# Ribonuclease VapC and a Nanobody: Reading a Predicted Interface Edit by Edit

The target is ribonuclease VapC from Archaea; the sequence shown may be one domain of it.

Target sequence: MRVFLDSNVLLKYLAGMEEARSVVERVERGEWTGYINDVVVSEVVYGYLRLALAAPRHRIRSLVASRREEVGRLLMHDVYPLLSRLQLLPTCVGPEPVIRLAMKYGLLPNDAIIAATCRRHGIGVIATFDDDFRRVPWLKVVP

Starting nanobody, numbered sequentially along the chain as shown: EVQLVESGGGVVQPGGSLRLSCVASRIDVSYRTIAWYRQTPGNQRDWLATIYIIGGTYYADSVKGRFTVSRDNAKNTVYLQMNSLRPEDTALYYCRDPRTQYWGQGTLVTVSS

Backbone model:
């Protein structure tokens, strides 16, 4: 089954949450083919740094710079192996589809780009814990 | 090969405190993300808290503000400090590297008057 993986699934998996672990394990054993785009890559990397550094948004820039060796080790050990097992879809969807989906379904920009990516690549299933995607009738939300 | 051993469980009254220990062998906890879980009979294990390699912590809403995870690298141990305990905190408690399939025996916490 072809499934787009939203950032919150991957972040919860990295934290050790069992519900998210079961989603990622289906990809690892070949039951699902997991897809992401560059929005998800960005959100996972940034969100993971916020969790691991236990830092508010306004401090992340300085901490990344001053602790770059630790940040590099963290990302290469914890984040890269997960992302490298997923299929990266091109995020070239254009501004008009993004704005139309955001308006039509009440989605914030990153979610609208995710929905547009799913539509462009014929992916009808999204793994997410975000209820906002339930407003998109052509996307099945799992779990 | 990777082995984490839970200890420190016991019987405590509501409002009380306990500190659980997660002692590692054959690995260095300073290079591992470690998470705490609990399980009641007939239910799945619930995630509680995670401590990341560089010290950040993340908590389930049900325990945030009452539970604190910490690490002592000299003792190769991760701790879960549990305060303001409630009867619903009664469970078997586990620690694990969430990237592995290993589960220890757990340590039982009973909160009763």
């Amino acid at each position: 089954m072809r499934v787009f993986l939203d950032s919150n699934v991957l972040l919860k998996y990295l934290a050790g949450m069992e519900e998210a672990r079961s989603v990622v394990e289906r990809v690892e054993r070949g039951e699902w083919t997991g897809y992401i785009n560059d929005v998800v890559v960005s959100e996972v990397v940034y969100g993971y740094l916020r969790l691991a550094l236990a830092a508010p948004r306004h401090r992340i820039r300085s901490l990344v710079a001053s602790r770059r060796e630790e940040v590099g080790r963290l990302l290469m050990h914890d984040v890269y192996p997960l992302l490298s097992r997923l299929q990266l879809l091109p995020t070239c969807v254009g501004p008009e589809p993004v704005i139309r989906l955001a308006m039509k379904y009440g989605l914030l920009p990153n979610d609208a780009i995710i929905a547009a990516t799913c539509r462009r690549h014929g992916i009808g299933v999204i793994a997410t814990f975000d209820d906002d995607f339930r407003r998109v009738p052509w996307l099945k939300v799992v779990p | 090969e990777v082995q984490l051993v839970e200890s420190g469980g016991g019987v405590v009254q509501p409002g009380g405190s306990l500190r659980l220990s997660c002692v590692a062998s054959r690995i260095d906890v300073s290079y591992r993300t470690i998470a705490w879980y609990r399980q009641t009979p007939g239910n799945q294990r619930d995630w509680l808290a995670t401590i990341y390699i560089i010290g950040g912590t993340y908590y389930a809403d049900s325990v945030k503000g009452r539970f604190t995870v910490s690490r002592d690298n000299a003792k190769n141990t991760v701790y879960l400090q549990m305060n303001s305990l409630r009867p619903e905190d009664t469970a078997l408690y586990y620690c694990r590297d969430p990237r592995t399939q290993y589960w220890g025996q757990g340590t039982l916490v009973t909160v009763s008057s």

Every structure and every binding effect described here is computed; none of it has been measured in a laboratory.

## 1. Gly55→Ala / Arg99→Glu

The first candidate combines Gly55→Ala in CDR2 with Arg99→Glu in CDR3, and the pair is strongly disfavored by the calculation. In the template, the binder's Arg99 lies against the target's Asp78 and forms a salt bridge with it, while Gly55 makes only slight contact with the target's Ala52. With both edits, the model finds no placement it can trust. Glutamate would bring a negative charge towards a negative aspartate, which probably hurts, but the two edits are not separated. The template is unchanged.

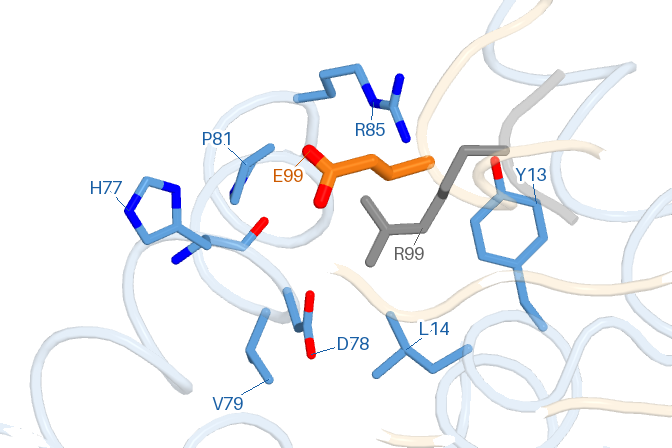
Arg99→Glu near the target's His77 and Asp78, with the old side chain in gray, the new one in orange and the target's residues in blue. These views use one predicted model apiece and draw its polar contacts as dashes; the discussion ignores those that don't recur across predictions.

## 2. Tyr58→Ser / Arg99→Val

This candidate joins Tyr58→Ser in CDR2 to Arg99→Val in CDR3. It ranks lower than the template. The binder's Tyr58 starts out packed against the target's Ala15, Met17 and Leu51, and Arg99 holds its salt bridge to the target's Asp78. The edited pair gives no dependable pose. Valine has no charge to offer Asp78 and serine is much smaller than tyrosine, so either loss could contribute; the result cannot say how much each matters. The template stays as it was.

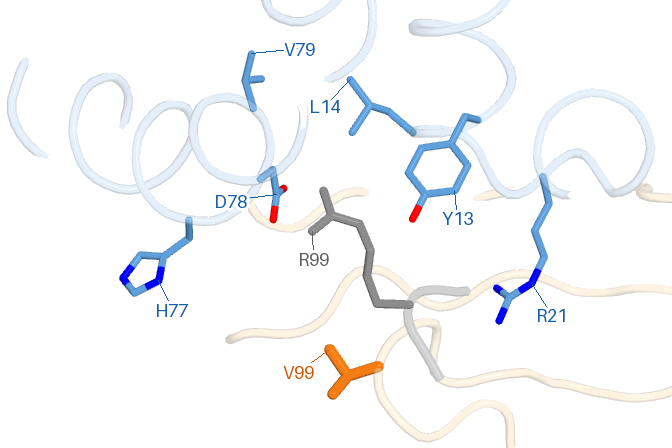
Arg99→Val, laid onto the earlier design's pose, beside the target's Arg21, His77 and Asp78.

## 3. Thr33→Pro

Thr33→Pro, a single edit in CDR1, is predicted to impair binding by a wide margin. The contacts offer little explanation. In the template, the binder's Thr33 only grazes the target's Leu14, Tyr48 and Asp78, so there is not much to lose directly, yet the proline version has no reliable modelled position. The edit is not carried forward.

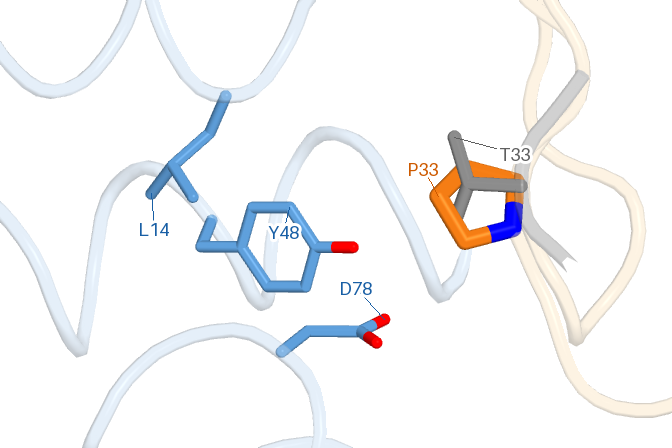
Thr33→Pro near the target's Leu14, Tyr48 and Asp78.

## 4. Pro98→Leu

Pro98→Leu, in CDR3, is favored by the calculation and becomes part of the template. The binder's Pro98 rests on the target's Gly16, and its backbone hydrogen-bonds to the target's Arg21. Leu98 keeps Gly16 and adds the target's Ala15, but the backbone hydrogen bonds to Arg21 from residues 98 and 100 both disappear. The gain may therefore come from the nonpolar leucine side chain covering more of this small, nonpolar patch, at a price the prediction judges worth paying.

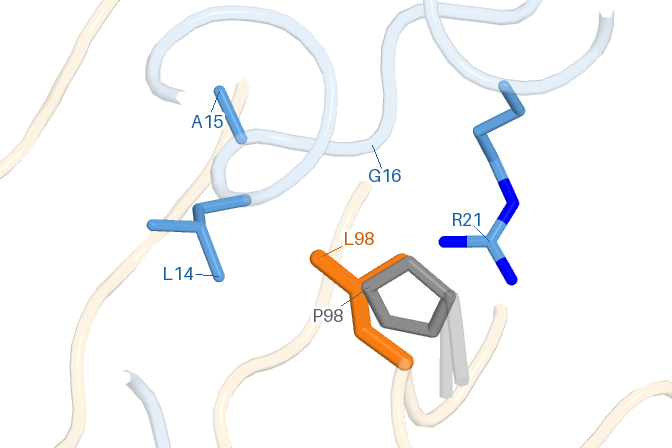
Pro98→Leu beside the target's Ala15, Gly16 and Arg21.

## 5. Leu98→Gln

The next candidate revisits the same position with Leu98→Gln, and it ranks lower than the new template. Leucine at this point in the binder covers the target's Ala15 and Gly16; with glutamine, the model no longer commits to a pose. The two side chains are similar in length but differ in polarity, so the likely reading is that this patch prefers a nonpolar partner. Leu98 remains.

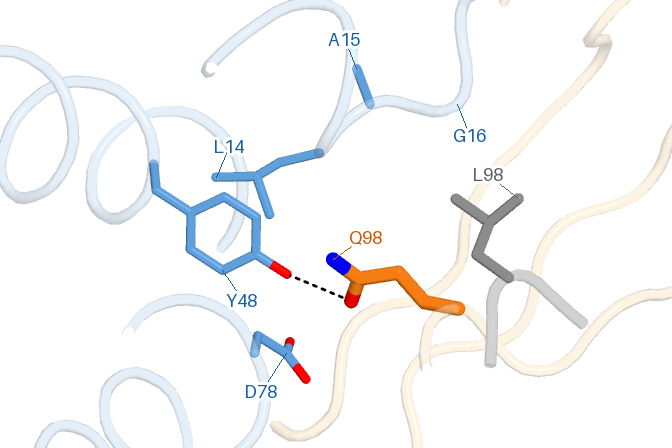
Leu98→Gln near the target's Ala15, Gly16 and Tyr48.

## 6. Gly56→Glu

Gly56→Glu places a charged side chain in CDR2 where there was none, and is predicted to be very harmful. The binder's Gly56 meets the target through a hydrogen bond between its own backbone and that of Ala52. The glutamate version yields no convincing pose. A plausible reason is bulk: glycine lets the two backbones approach, and a long side chain may not fit between them. Gly56 stays in the template.

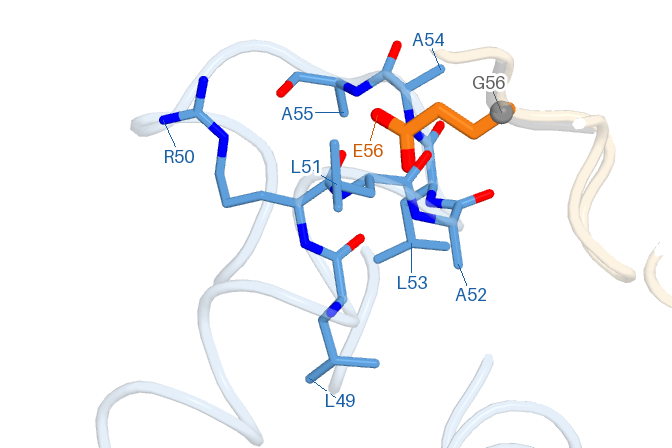
Gly56→Glu, laid onto the earlier design's pose, near the target's Leu51, Ala52 and Leu53.

## 7. Gly55→Ile

One residue earlier in CDR2, Gly55→Ile is also strongly disfavored by the calculation. The binder's Gly55 has only a light touch on the target's Ala52, and the isoleucine version cannot be placed with confidence. Since so little contact is at stake, the lost contact itself is a poor explanation; the size of isoleucine in a spot occupied by glycine is a more likely one. The template keeps Gly55.

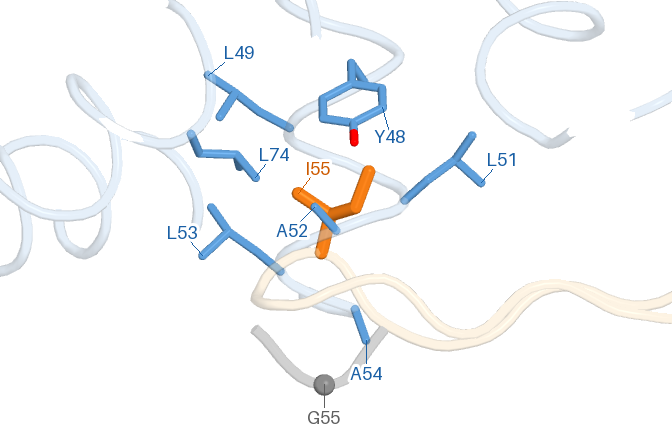
Gly55→Ile, laid onto the earlier design's pose, with the target's Ala52, Leu53 and Leu74.

## 8. Tyr52→Met

Tyr52→Met exchanges an aromatic side chain in CDR2 for a flexible, nonpolar one, and the candidate ranks far lower. The binder's Tyr52 packs against the target's Tyr48, Leu51 and Ala52, whereas Met52 leaves the model without a pose to rely on. Methionine is nonpolar and fairly large, so greasiness alone does not seem to be enough; the aromatic ring may be what counts. Tyr52 is retained.

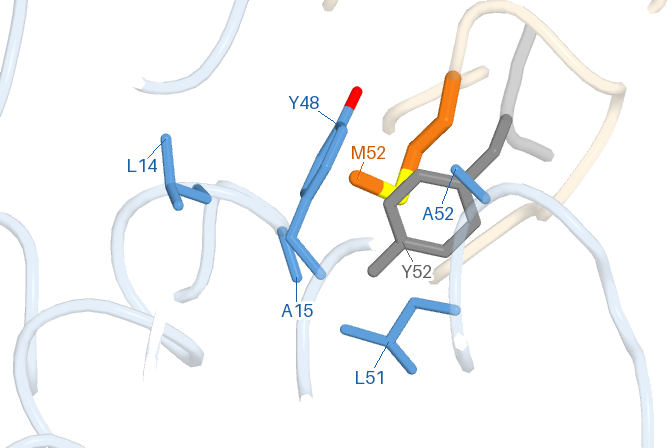
Tyr52→Met near the target's Tyr48, Leu51 and Ala52.

## 9. Gly56→Asn / Tyr58→Pro

Here two CDR2 edits come together, Gly56→Asn and Tyr58→Pro, and the combination is predicted to be severely harmful. It puts at risk both the backbone-to-backbone hydrogen bond from the binder's Gly56 to the target's Ala52 and the packing of Tyr58 on the target's Ala15, Met17 and Leu51. No credible pose emerges. Proline is smaller than tyrosine and lacks its aromatic ring, which may matter, but the shares of the two edits remain unknown. Neither is kept.

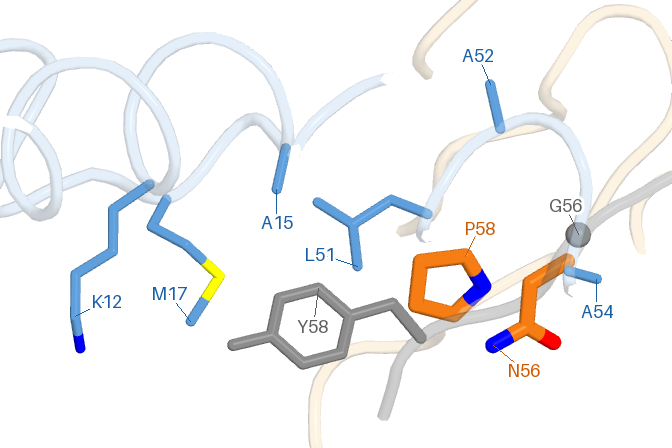
Gly56→Asn / Tyr58→Pro near the target's Met17, Leu51 and Ala52.

## 10. Tyr52→Phe

Tyr52→Phe removes only a hydroxyl group from the CDR2 side chain. It is predicted to improve binding, and Phe52 enters the template. The binder's new phenylalanine keeps the contacts with the target's Tyr48, Leu51 and Ala52 and also reaches Ala15. The ring is preserved and the side chain becomes less polar, which probably suits these largely nonpolar neighbors.

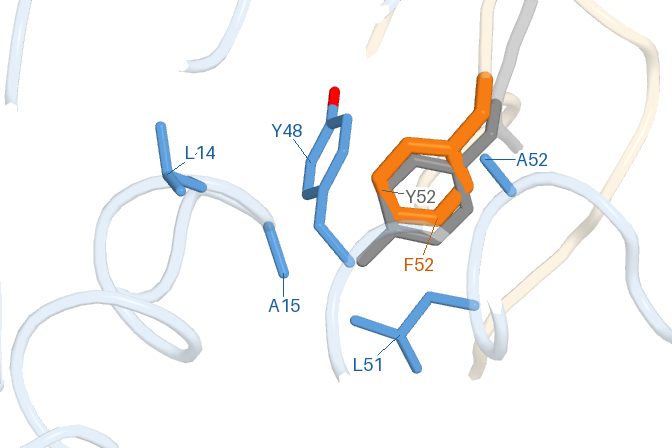
Tyr52→Phe beside the target's Ala15, Tyr48, Leu51 and Ala52.

## 11. Arg32→Leu / Phe52→Leu

This candidate pairs Arg32→Leu in CDR1 with Phe52→Leu in CDR2, and it is heavily disfavored by the calculation. The binder's Arg32 has no lasting contact with the target, while Phe52 packs on the target's Ala15, Tyr48, Leu51 and Ala52. Together the edits leave no trustworthy pose. Losing the aromatic ring at position 52 is the natural suspect, but this pair alone cannot prove it. Both original residues stay.

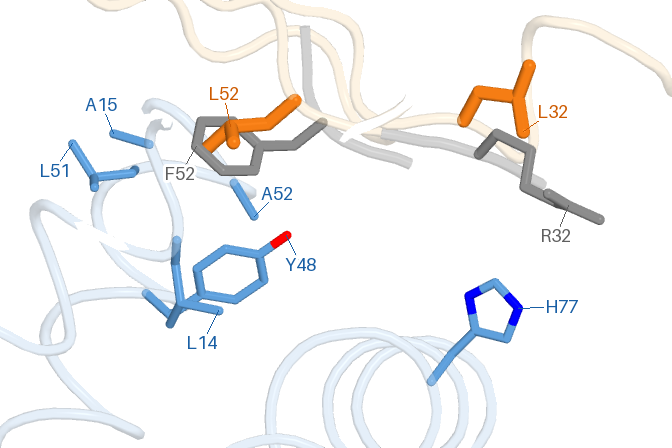
Arg32→Leu / Phe52→Leu near the target's Tyr48, Leu51 and His77.

## 12. Gly56→Arg

Gly56→Arg tests a positive charge at the CDR2 glycine, and it ranks far below the template. What is at stake is again the backbone hydrogen bond between the binder's Gly56 and the target's Ala52, and the arginine version has no pose the model stands behind. Glutamate, with the opposite charge, fared just as badly here, so the problem is more likely the side chain's size than its sign. Gly56 remains.

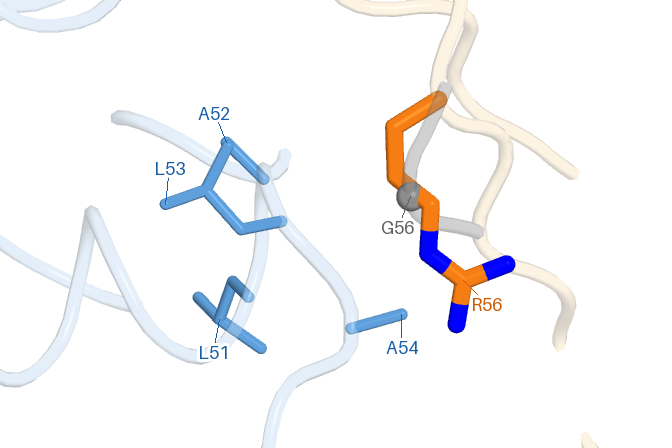
Gly56→Arg near the target's Leu51, Ala52 and Leu53.

## 13. Phe52→Leu

Now Phe52→Leu is tried by itself, and it is predicted to be strongly harmful. The binder loses the ring that covers the target's Ala15, Tyr48, Leu51 and Ala52, and the model again fails to settle. This edit is therefore damaging without any change at Arg32, whose own effect is still unclear. Leucine, like methionine, is nonpolar but not aromatic, which strengthens the inference that this pocket wants a ring. Phe52 stays.

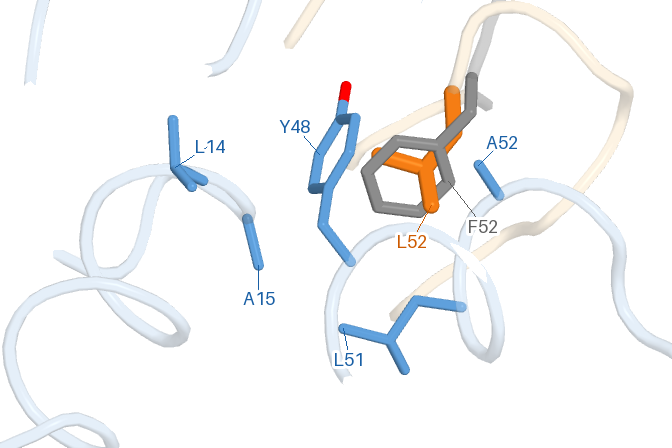
Phe52→Leu near the target's Ala15, Tyr48 and Leu51.

## 14. Thr33→Pro, on the current template

Thr33→Pro returns in a changed background, and it is once more predicted to impair binding, though by less than before. In this template the binder's Thr33 hydrogen-bonds to the target's Asp78. Pro33 only brushes Asp78 and Tyr48, and nearby Ile54 gives up its packing on the target's Ala52 and Leu74. Proline's side chain has no polar group with which to replace threonine's hydroxyl, a likely part of the cost. The template keeps Thr33.

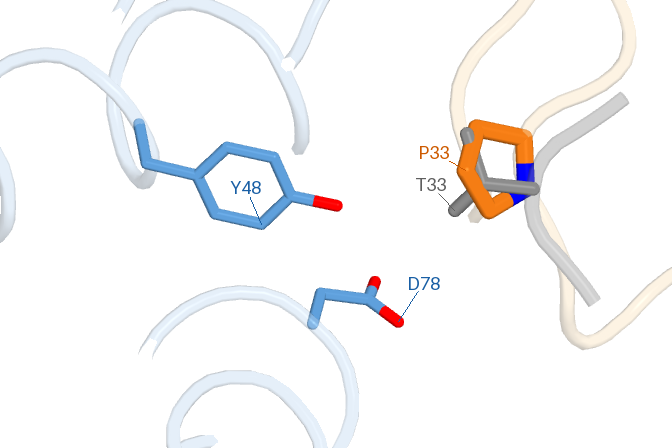
Thr33→Pro beside the target's Tyr48 and Asp78.

## 15. Thr50→Phe / Ile54→Phe

Two phenylalanines enter CDR2 in this candidate, through Thr50→Phe and Ile54→Phe, and the calculation strongly disfavors them. The binder's Thr50 side chain hydrogen-bonds to the backbone of the target's Ala15, and Ile54 packs on the target's Ala52, Leu53, Glu70 and Leu74. Neither new residue has a dependable modelled position. Phenylalanine's side chain cannot form the hydrogen bond that Thr50 makes, but the damage cannot be divided between the two edits. Both are dropped.

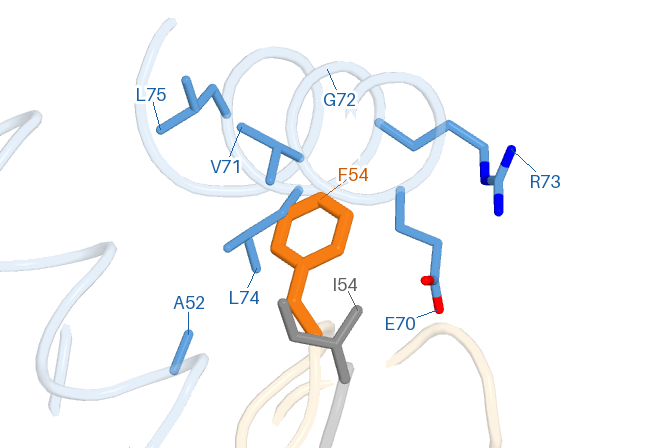
Ile54→Phe, laid onto the earlier design's pose, near the target's Ala52, Glu70 and Leu74.

## 16. Ile54→Leu / Tyr58→His

Ile54→Leu and Tyr58→His, both in CDR2, are tested as a pair that ranks higher than the template, so both are carried forward. The binder's Leu54 still packs on the target's Leu53, Glu70 and Leu74, and its backbone now hydrogen-bonds to that of Ala52. His58 gives up the target's Met17 but stays on Leu51, and its side chain hydrogen-bonds to the Leu51 backbone. The added hydrogen bonds may explain the gain; which edit matters more is not resolved.

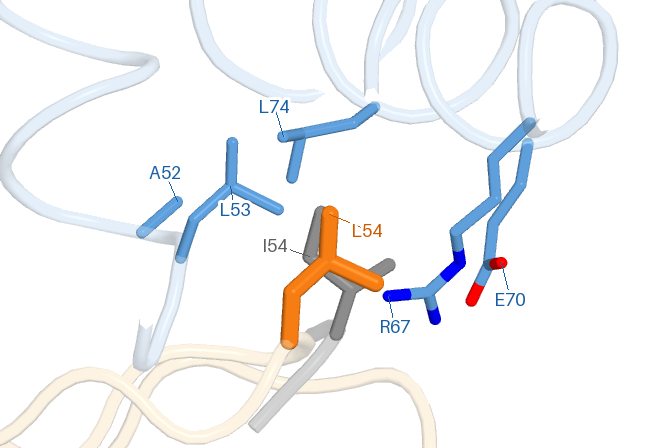
Ile54→Leu beside the target's Ala52, Leu53, Glu70 and Leu74.

## 17. Ile53→Tyr

Ile53→Tyr, a much larger side chain in CDR2, is predicted to be harmless, leaving the candidate about level with the template. Both the binder's Ile53 and its replacement pack on the target's Leu74. The extra size and the ring bring no further listed contact, which fits the lack of change. With nothing gained, Ile53 is kept.

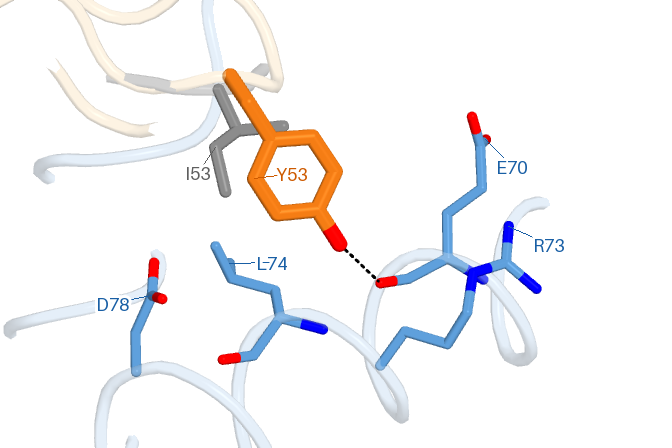
Ile53→Tyr near the target's Glu70, Leu74 and Asp78.

## 18. Ile53→Val

Ile53→Val trims the same side chain slightly, and this candidate is favored by the calculation, so Val53 joins the template. The contact list does not show why: the binder's residue 53 packs on the target's Leu74 before and after. Valine is a little smaller and still nonpolar, which is evidently compatible with this spot, but the source of the gain stays open.

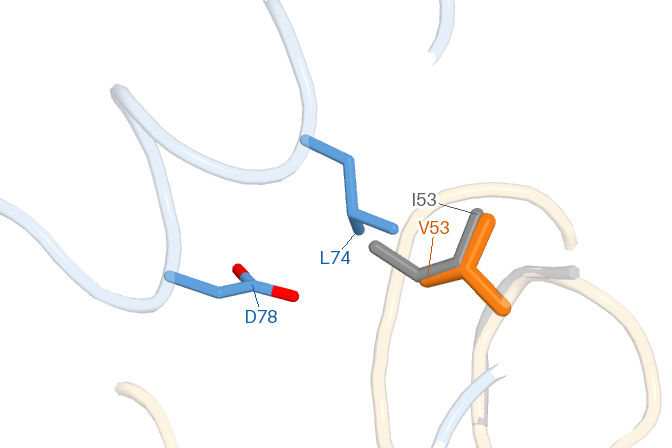
Ile53→Val beside the target's Leu74 and Asp78.

## The resulting design

The last candidate is the overall best. It differs from the starting nanobody by Tyr52→Phe, Ile53→Val, Ile54→Leu, Tyr58→His and Pro98→Leu, and it is predicted to bind far better than the start, with a confidently modelled interface.

Final sequence: EVQLVESGGGVVQPGGSLRLSCVASRIDVSYRTIAWYRQTPGNQRDWLATIFVLGGTHYADSVKGRFTVSRDNAKNTVYLQMNSLRPEDTALYYCRDLRTQYWGQGTLVTVSS

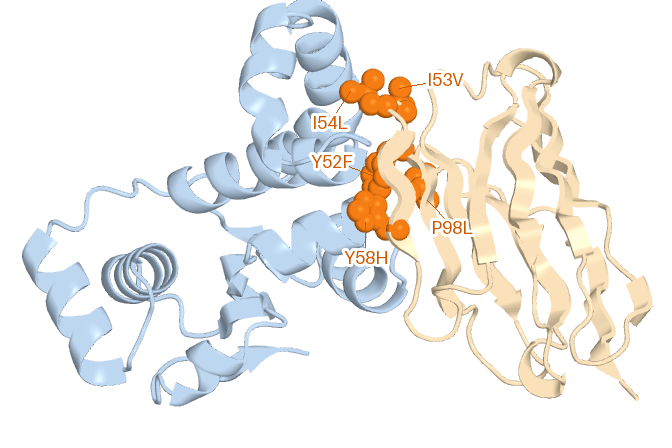
The whole final complex, with the target in pale blue, the binder in pale orange and the side chains that differ from the start as orange spheres.

## What this target wants from a binder

The predictions favor a CDR2 that lies closely along the target's Ala52 region. Position 52 needs an aromatic ring: phenylalanine ranks above tyrosine, while methionine and leucine fail badly. Positions 55 and 56 are best left as glycine, since both hydrogen-bond through their backbones to Ala52 in the final model. Glutamate and arginine at 56, and isoleucine at 55, are each very harmful on their own.

Around these glycines, position 54 suits leucine against the target's Leu53 and Leu74, and position 58 suits histidine on Leu51, although those two edits were only tested together. Position 53 tolerates tyrosine and does better with valine. Thr50 is worth keeping for its hydrogen bond to the backbone of Ala15, though its replacement was never tested alone.

In CDR3, position 98 calls for a nonpolar side chain over Ala15 and Gly16: leucine ranks above both proline and glutamine. Arg99 pairs with the target's Asp78, and a negative or uncharged replacement looks unwise, with the caution that both came with a second edit. In CDR1, proline at 33 is best avoided, having ranked lower in two backgrounds. From the framework, Tyr37 and Trp47 add side-chain hydrogen bonds to the backbones of Gly16 and Ala15, and no edit has tested them.